Student: The target is a ferritin/DPS domain-containing protein from an unclassified Bacteriovorax.

Target sequence: MSSSQLLRLLQADAQVFYFKLHNLHWNVTGMMFAPIHEKTEVFYNEFAVIFDDLAERQLQLHSRPVVTIKDSLEMSRIIETNEEKFTAEQVVNYLIDDLNHFHKEFKKLSDISENDSTTQSYADDKLAWLEKELWILRAMVS

Starting minibinder: NEREREREREEEYNRGFTLFLAMAEEGGDEKLVKEFRKEIEKIKDPEAREFFKKVLERFLKNQ

The two are predicted to dock like this:
């Protein structure tokens, strides 16, 4: 798999996750509502920056980014949910699962980009951010 | 009156996690950890207080 193909898959994932985070943001209830409501907003704002970064990197590499919602849904490995309400624990577990997916895929992007320091540096920065957030989220559950 | 106790518990959990996230997002330095421990001891519900002690313990252990 080329780095451009993986950038495209990651963009689709980030776009789907952006929308999924809004459902989690709107519909979290219970004891940890306020901090989780705020945390999911921080995350969807970060992933909006991420999917734009991924699209523009593809253009810089002379590749075509994902430009429709339909293609994003077809390509993405993020599993959406249509639940009407979530406990904060459910939200945190969804976040952990999906951030683990992004960590795995950005690690793969870093590994295949050893001759493209710009893409590799970007992937490594995302890995550092994901590792910090996963560390925080994991402390919140169990 | 059971509703009032439930609301107070909810408020304590909301405040506790808000304070935890603020400390953790700043990197959990020694000063912030000490401040968070003081806030945990102010929690009136003993189950919530123990819960946040475990949250802090996991956070510090996983660094």
């Amino acid at each position: 798999m080329s780095s451009s193909q993986l950038l495209r898959l990651l963009q689709a994932d980030a776009q789907v996750f952006y929308f999924k985070l809004h459902n989690l943001h709107w519909n979290v209830t219970g004891m940890m509502f306020a901090p989780i409501h705020e945390k999911t907003e921080v995350f969807y704002n970060e992933f909006a920056v991420i999917f734009d970064d991924l699209a523009e990197r593809q253009l810089q590499l002379h590749s075509r980014p994902v430009v429709t919602i339909k293609d994003s849904l077809e390509m993405s490995r993020i599993i959406e949910t249509n639940e009407e309400k979530f406990t904060a624990e459910q939200v945190v577990n969804y976040l952990i699962d999906d951030l683990n997916h992004f960590h795995k895929e950005f690690k793969k992007l870093s590994d295949i980009s050893e001759n493209d320091s710009t893409t590799q540096s970007y992937a490594d920065d995302k890995l550092a951010w994901l590792e910090k957030e996963l560390w925080i989220l994991r402390a919140m559950v169990s | 009156n059971e509703r009032e106790r439930e609301r107070e518990r909810e408020e304590e959990y909301n405040r506790g996690f808000t304070l935890f996230l603020a400390m953790a997002e700043e990197g959990g330095d020694e000063k912030l950890v000490k401040e968070f421990r003081k806030e945990i001891e102010k929690i009136k519900d003993p189950e919530a207080r123990e819960f946040f002690k475990k949250v802090l313990e996991r956070f510090l252990k996983n660094q």

Tutor: All structures and binding effects here are computed estimates, untested by experiment.

Student: How does the F20Y+Q63M binder compare with the starting design?

Tutor: It is predicted to bind more tightly and becomes the baseline. In the binder's first helix, Phe20 touched only target Met140; Tyr20 also packs against Ile136 and hydrogen-bonds to its backbone. At the binder's tail, Met63 rests on target Trp135 as Gln63 did, plausibly a better hydrophobic match. Either mutation could be responsible.

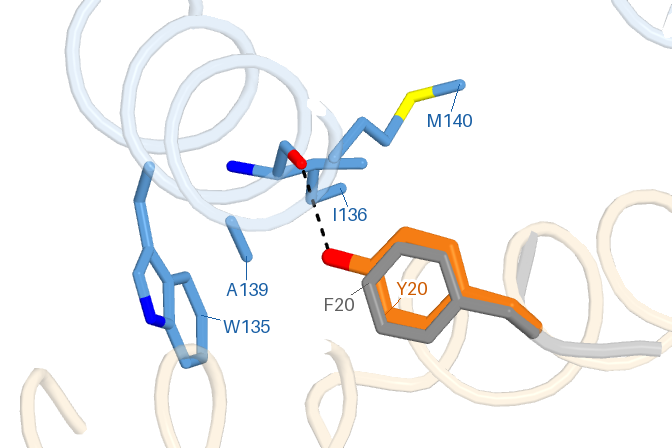
F20Y near target Ile136 and Met140, with the old side chain gray, the new one orange and target residues blue. Dashes in these pictures mark polar contacts in a single prediction; the text counts only contacts that most of the models share.

Student: What is the consequence of Y13F+E25S?

Tutor: Greatly reduced predicted binding, with no reliable pose. Both positions lie in the first helix, where Tyr13 touched target Met31 and Glu25 formed a salt bridge with target Lys39. The mutations remove a hydroxyl and a charge, and this candidate cannot separate their effects.

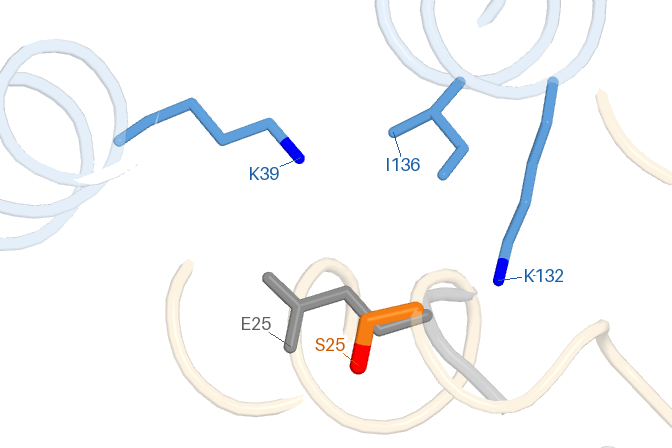
E25S with target Lys39, Lys132 and Ile136.

Student: How would E25S+N62G change engagement?

Tutor: It strengthens modelled engagement, and both mutations are kept. Ser25 gives up the salt bridge but retains a backbone hydrogen bond to target Lys132. Position 62, in the third helix, only grazes target Trp135 before and after. The contacts don't explain the gain, but the salt bridge appears dispensable.

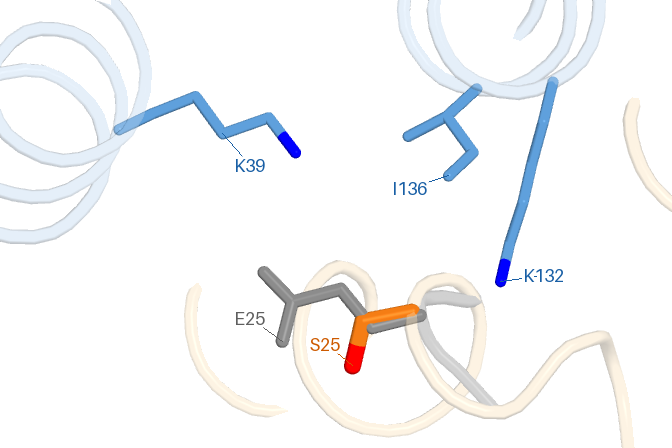
E25S beside target Lys39 and Lys132.

Student: How does Y20F+M63R bind?

Tutor: Much more weakly than the baseline, by prediction. Phe20 keeps the packing but cannot hydrogen-bond to target Ile136, and binder Val55 loses touch with target Met140. Arg63 still meets target Trp135, now bringing a charge. The missing hydroxyl is one plausible cause.

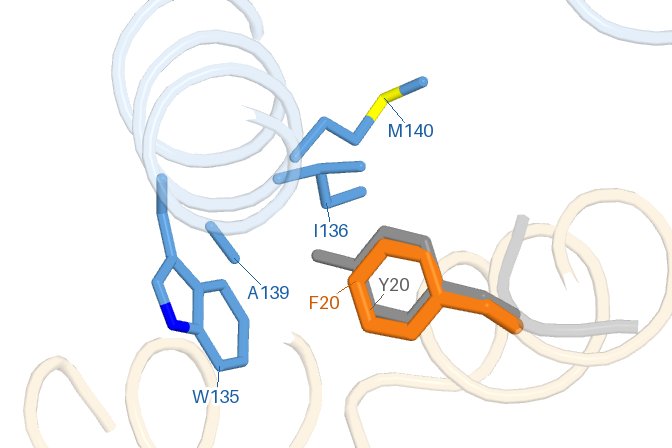
Y20F near target Ile136 and Met140.

Student: And E10L+F17Y+Y20F?

Tutor: Sharply reduced binding is expected. In the first helix, Leu10 touches target Met31 as Glu10 did, and Tyr17 adds a hydrogen bond to the target's Met140 backbone. However, position 20 again loses its bond, and binder Asn14 loses one to target Ala34. A new hydrogen bond need not compensate for others lost.

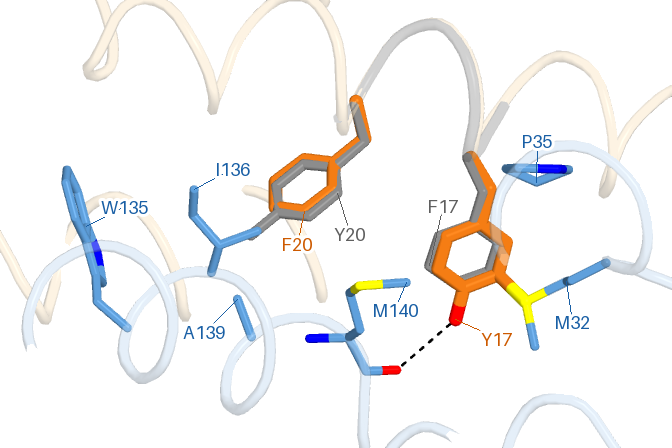
F17Y and Y20F with target Met32, Pro35, Ile136 and Met140.

Student: What does F17V do?

Tutor: It strengthens predicted engagement and joins the baseline. Val17 reaches the same target residues as the ring did: Met32, Pro35 and Met140. Binder Tyr13 and Phe51 now also pack against Met32, although Leu21 slips off target Pro35. The smaller side chain probably lets its neighbours settle closer.

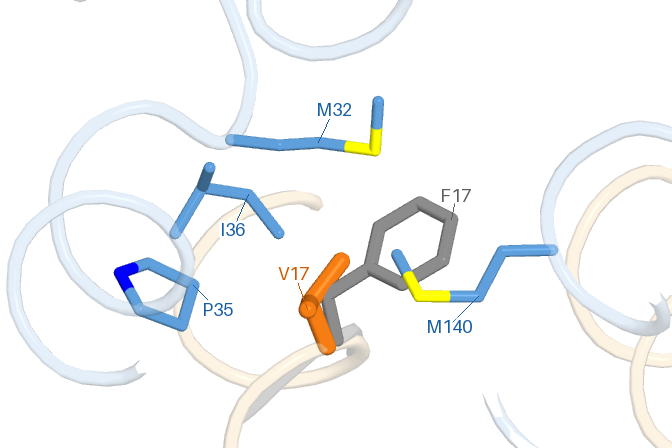
F17V among target Met32, Pro35, Ile36 and Met140.

Student: How does N14H+G27H+F51L compare?

Tutor: It is modelled to bind far more weakly. Asn14 hydrogen-bonded to the backbone of target Phe33 and Ala34; the bulkier His14 makes neither bond. Leu51, in the third helix, loses the ring's contact with target Met32. His27, in a loop, gains a hydrogen bond to target Lys132, apparently too little to offset these losses.

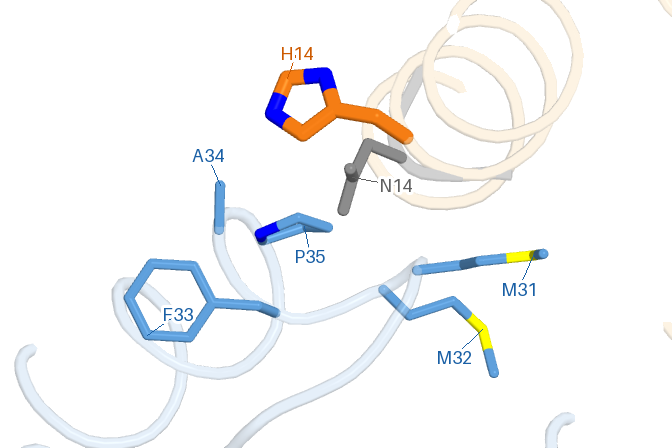
N14H beside target Met32, Phe33, Ala34 and Pro35.

Student: What follows from Y13F alone?

Tutor: Reduced predicted binding. Phe13 still packs against target Met31 and Met32, but binder Asn14 loses both backbone bonds and Val17 leaves target Met140. The hydroxyl has no evident target partner, so it may help indirectly, by positioning the helix.

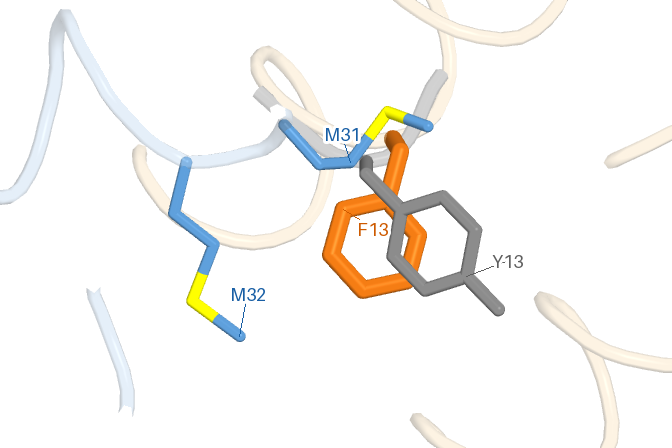
Y13F with target Met31 and Met32.

Student: How would A24G+R58K+F59Y affect engagement?

Tutor: It weakens it severely in the prediction, leaving no dependable pose. Ala24 touched target Ile136, and glycine removes that methyl while favoring helices less. In the third helix, Arg58 hydrogen-bonded to the target's Ala139 backbone and Phe59 lay against target Trp135. Shorter lysine or an added hydroxyl could disturb either contact, so the cause is unresolved.

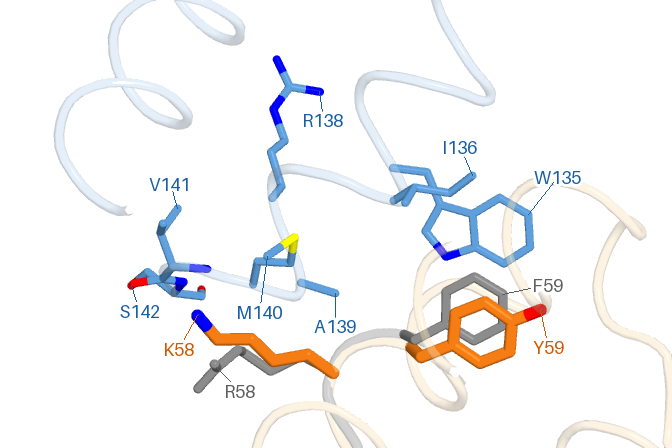
R58K and F59Y laid onto the baseline's pose, near target Trp135, Ala139 and Ser142.

Student: How does T18S bind?

Tutor: About as the baseline does, by prediction, so it is not adopted. Threonine and serine both merely brush target Pro35 from the first helix, so the methyl seems to matter little.

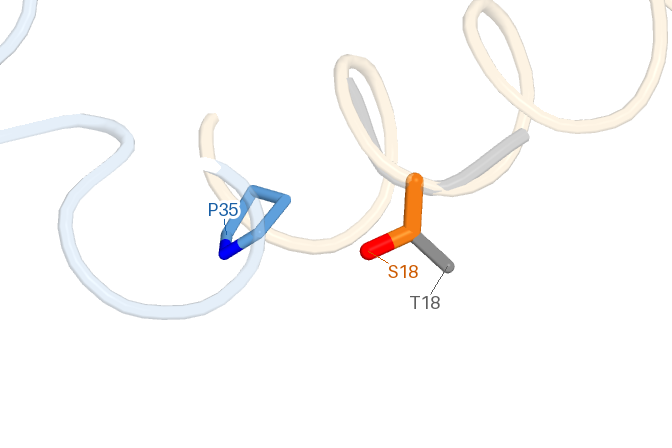
T18S beside target Pro35.

Student: What is the consequence of R58M?

Tutor: Greatly reduced computed binding, without a trustworthy pose. Arg58 packed against target Ala139 and Ser142 and bonded to the Ala139 backbone. Methionine is long and flexible, but its side chain cannot donate a hydrogen bond, which may be what this end of the target's helix needs.

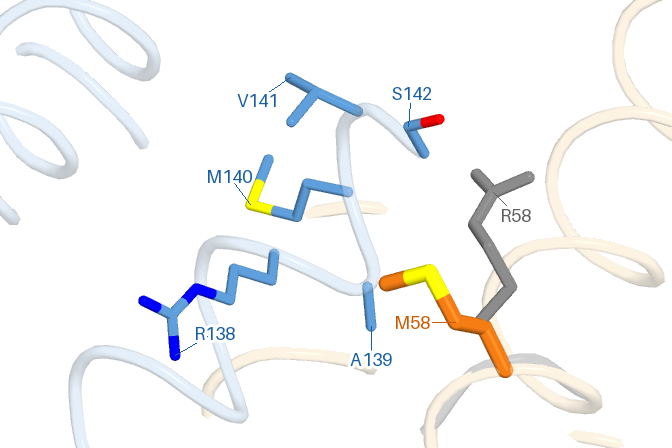
R58M laid onto the baseline's pose, near target Ala139 and Ser142.

Student: And R58L?

Tutor: It also weakens predicted engagement drastically, and no convincing pose emerges. Leucine lacks arginine's reach, charge and hydrogen-bonding group. Together with methionine, it suggests that hydrophobic packing alone is insufficient here.

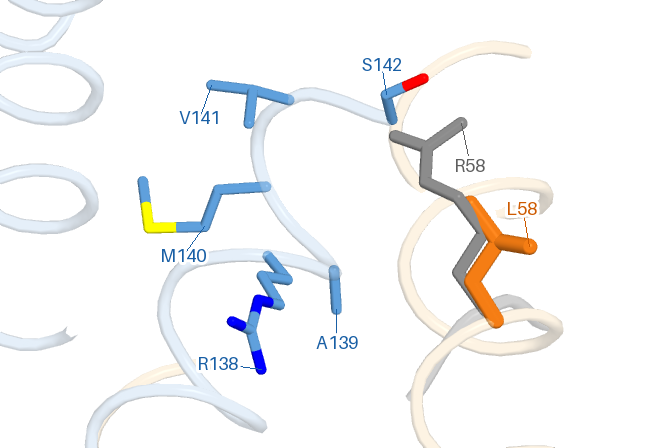
R58L laid onto the baseline's pose, near target Ala139 and Ser142.

Student: How does T18S+L21F+F51Y compare?

Tutor: It is predicted to bind more tightly, and all three carry forward. Leu21 hardly reached the target, whereas Phe21 extends from the first helix across target Pro35, Ile36, Lys39, Ile136 and Met140. Tyr51 keeps its contact with target Met32 and adds a hydrogen bond to the Met140 backbone, although binder Val55 loses Met140. T18S made little difference alone, so the two aromatics are the likelier contributors.

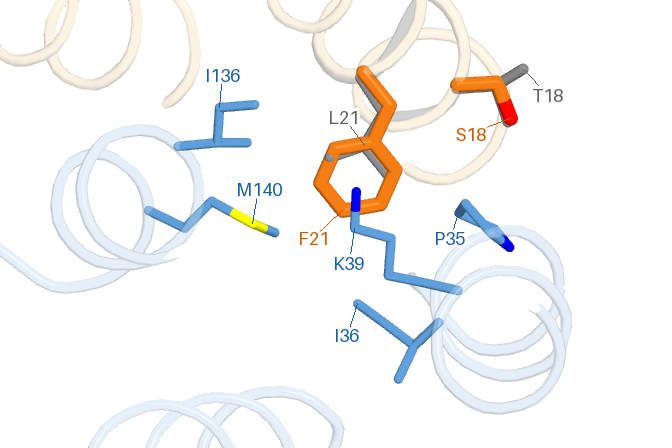
L21F and T18S with target Pro35, Ile36, Lys39, Ile136 and Met140.

Student: What comes of E10Q+Y20W+V55I?

Tutor: Reduced binding in the model. Gln10 keeps the contact with target Met31, Trp20 adds one with target Ala139, and Ile55 reaches target Met140. But position 20 loses its hydrogen bond to target Ile136, and binder Val17 loses Met140. Extra bulk seems a poor substitute for that bond.

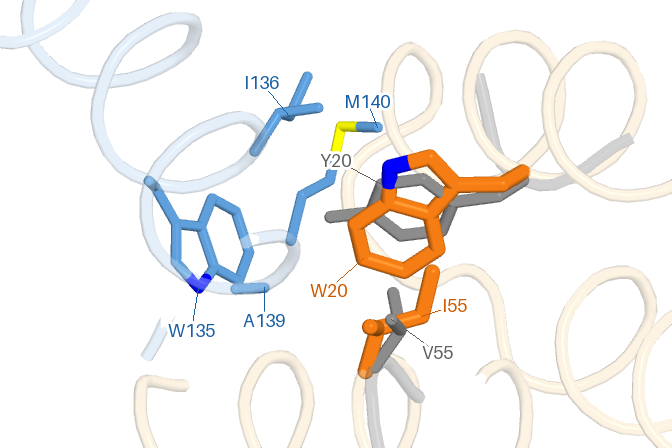
Y20W and V55I near target Ile136, Ala139 and Met140.

Student: How would F21R+V55A+M63R change engagement?

Tutor: It is expected to weaken it greatly, and the pose is uncertain. Arg21 would put a charge on the largely hydrophobic patch Phe21 covered, close to the target's positive Lys39. Ala55 shortens the side chain touching target Ala139, and Arg63 replaces methionine against target Trp135. Any of these could contribute.

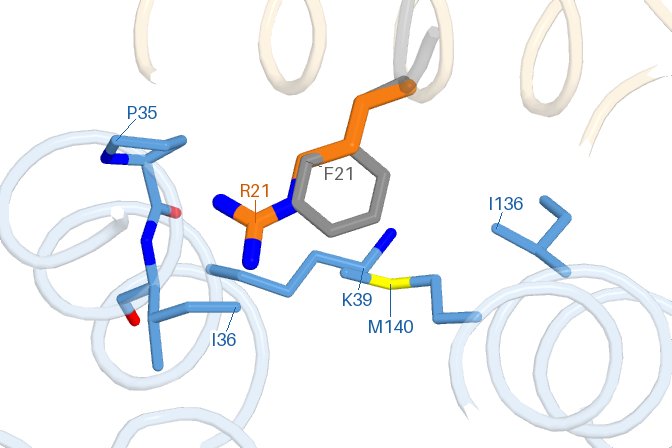
F21R laid onto the baseline's pose, among target Pro35, Ile36, Lys39, Ile136 and Met140.

Student: How does Y13F+Y51L bind?

Tutor: Far more weakly than the baseline, the prediction says. Phe13 keeps its packing, but binder Asn14 trades its bond to target Ala34 for one to Met32. Leu51 loses both the Met32 packing and the bond to target Met140. Y13F was already unfavorable alone, and losing the ring at 51 probably compounds it.

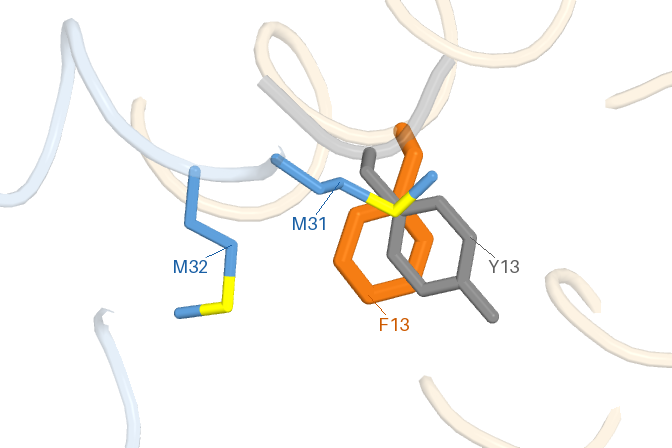
Y13F beside target Met31 and Met32.

Student: What is the consequence of F21Y+A24K+M63W?

Tutor: Heavily reduced predicted binding, with no credible pose. Tyr21 would bring a hydroxyl into the hydrophobic patch, Lys24 a long charged chain where alanine met target Ile136, and Trp63 a bulky ring against target Trp135. Crowding is plausible, but no single mutation can be blamed.

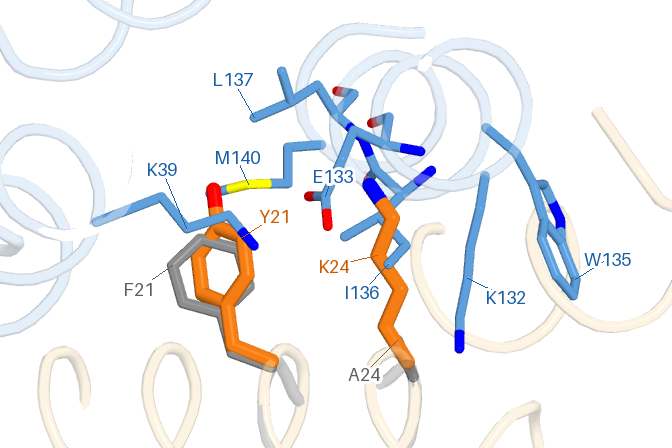
F21Y and A24K laid onto the baseline's pose, near target Lys39, Lys132, Ile136 and Met140.

Student: Which design comes out best?

Tutor: The one carrying F17V+T18S+F20Y+L21F+E25S+F51Y+N62G+Q63M. It is predicted to bind far better than the start, with a confidently modelled interface.

Final sequence: NEREREREREEEYNRGVSLYFAMASEGGDEKLVKEFRKEIEKIKDPEAREYFKKVLERFLKGM

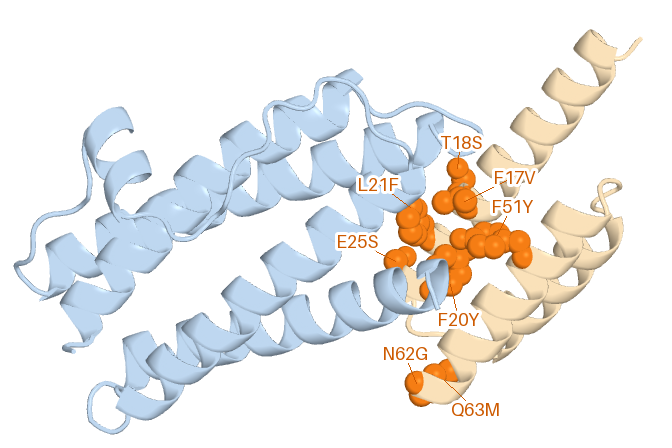
The final complex, with the target pale blue, the binder pale orange and side chains that differ from the start as orange spheres.

Student: So what does this target want from a binder?

Tutor: The predictions favor hydrophobic cover over target Met31, Met32, Pro35, Ile136 and Met140, combined with hydrogen bonds to the target's backbone. On the binder, that means compact Val17, aromatic Phe21 and small Ala24, with Asn14, Tyr20, Tyr51 and Arg58 supplying the bonds. Val55 rests on target Ala139, and Phe59 and Met63 on target Trp135.

Single mutations give the clearest support to Val17, Tyr13 and Arg58; the other preferences are inferred from combinations. The predictions argue against hydrophobic replacements at 58, removing the hydroxyl at 13 or 20, leucine at 51, and positive charges at 21, 24 or 63. Position 18 tolerates serine or threonine, and the salt bridge to target Lys39 appears optional.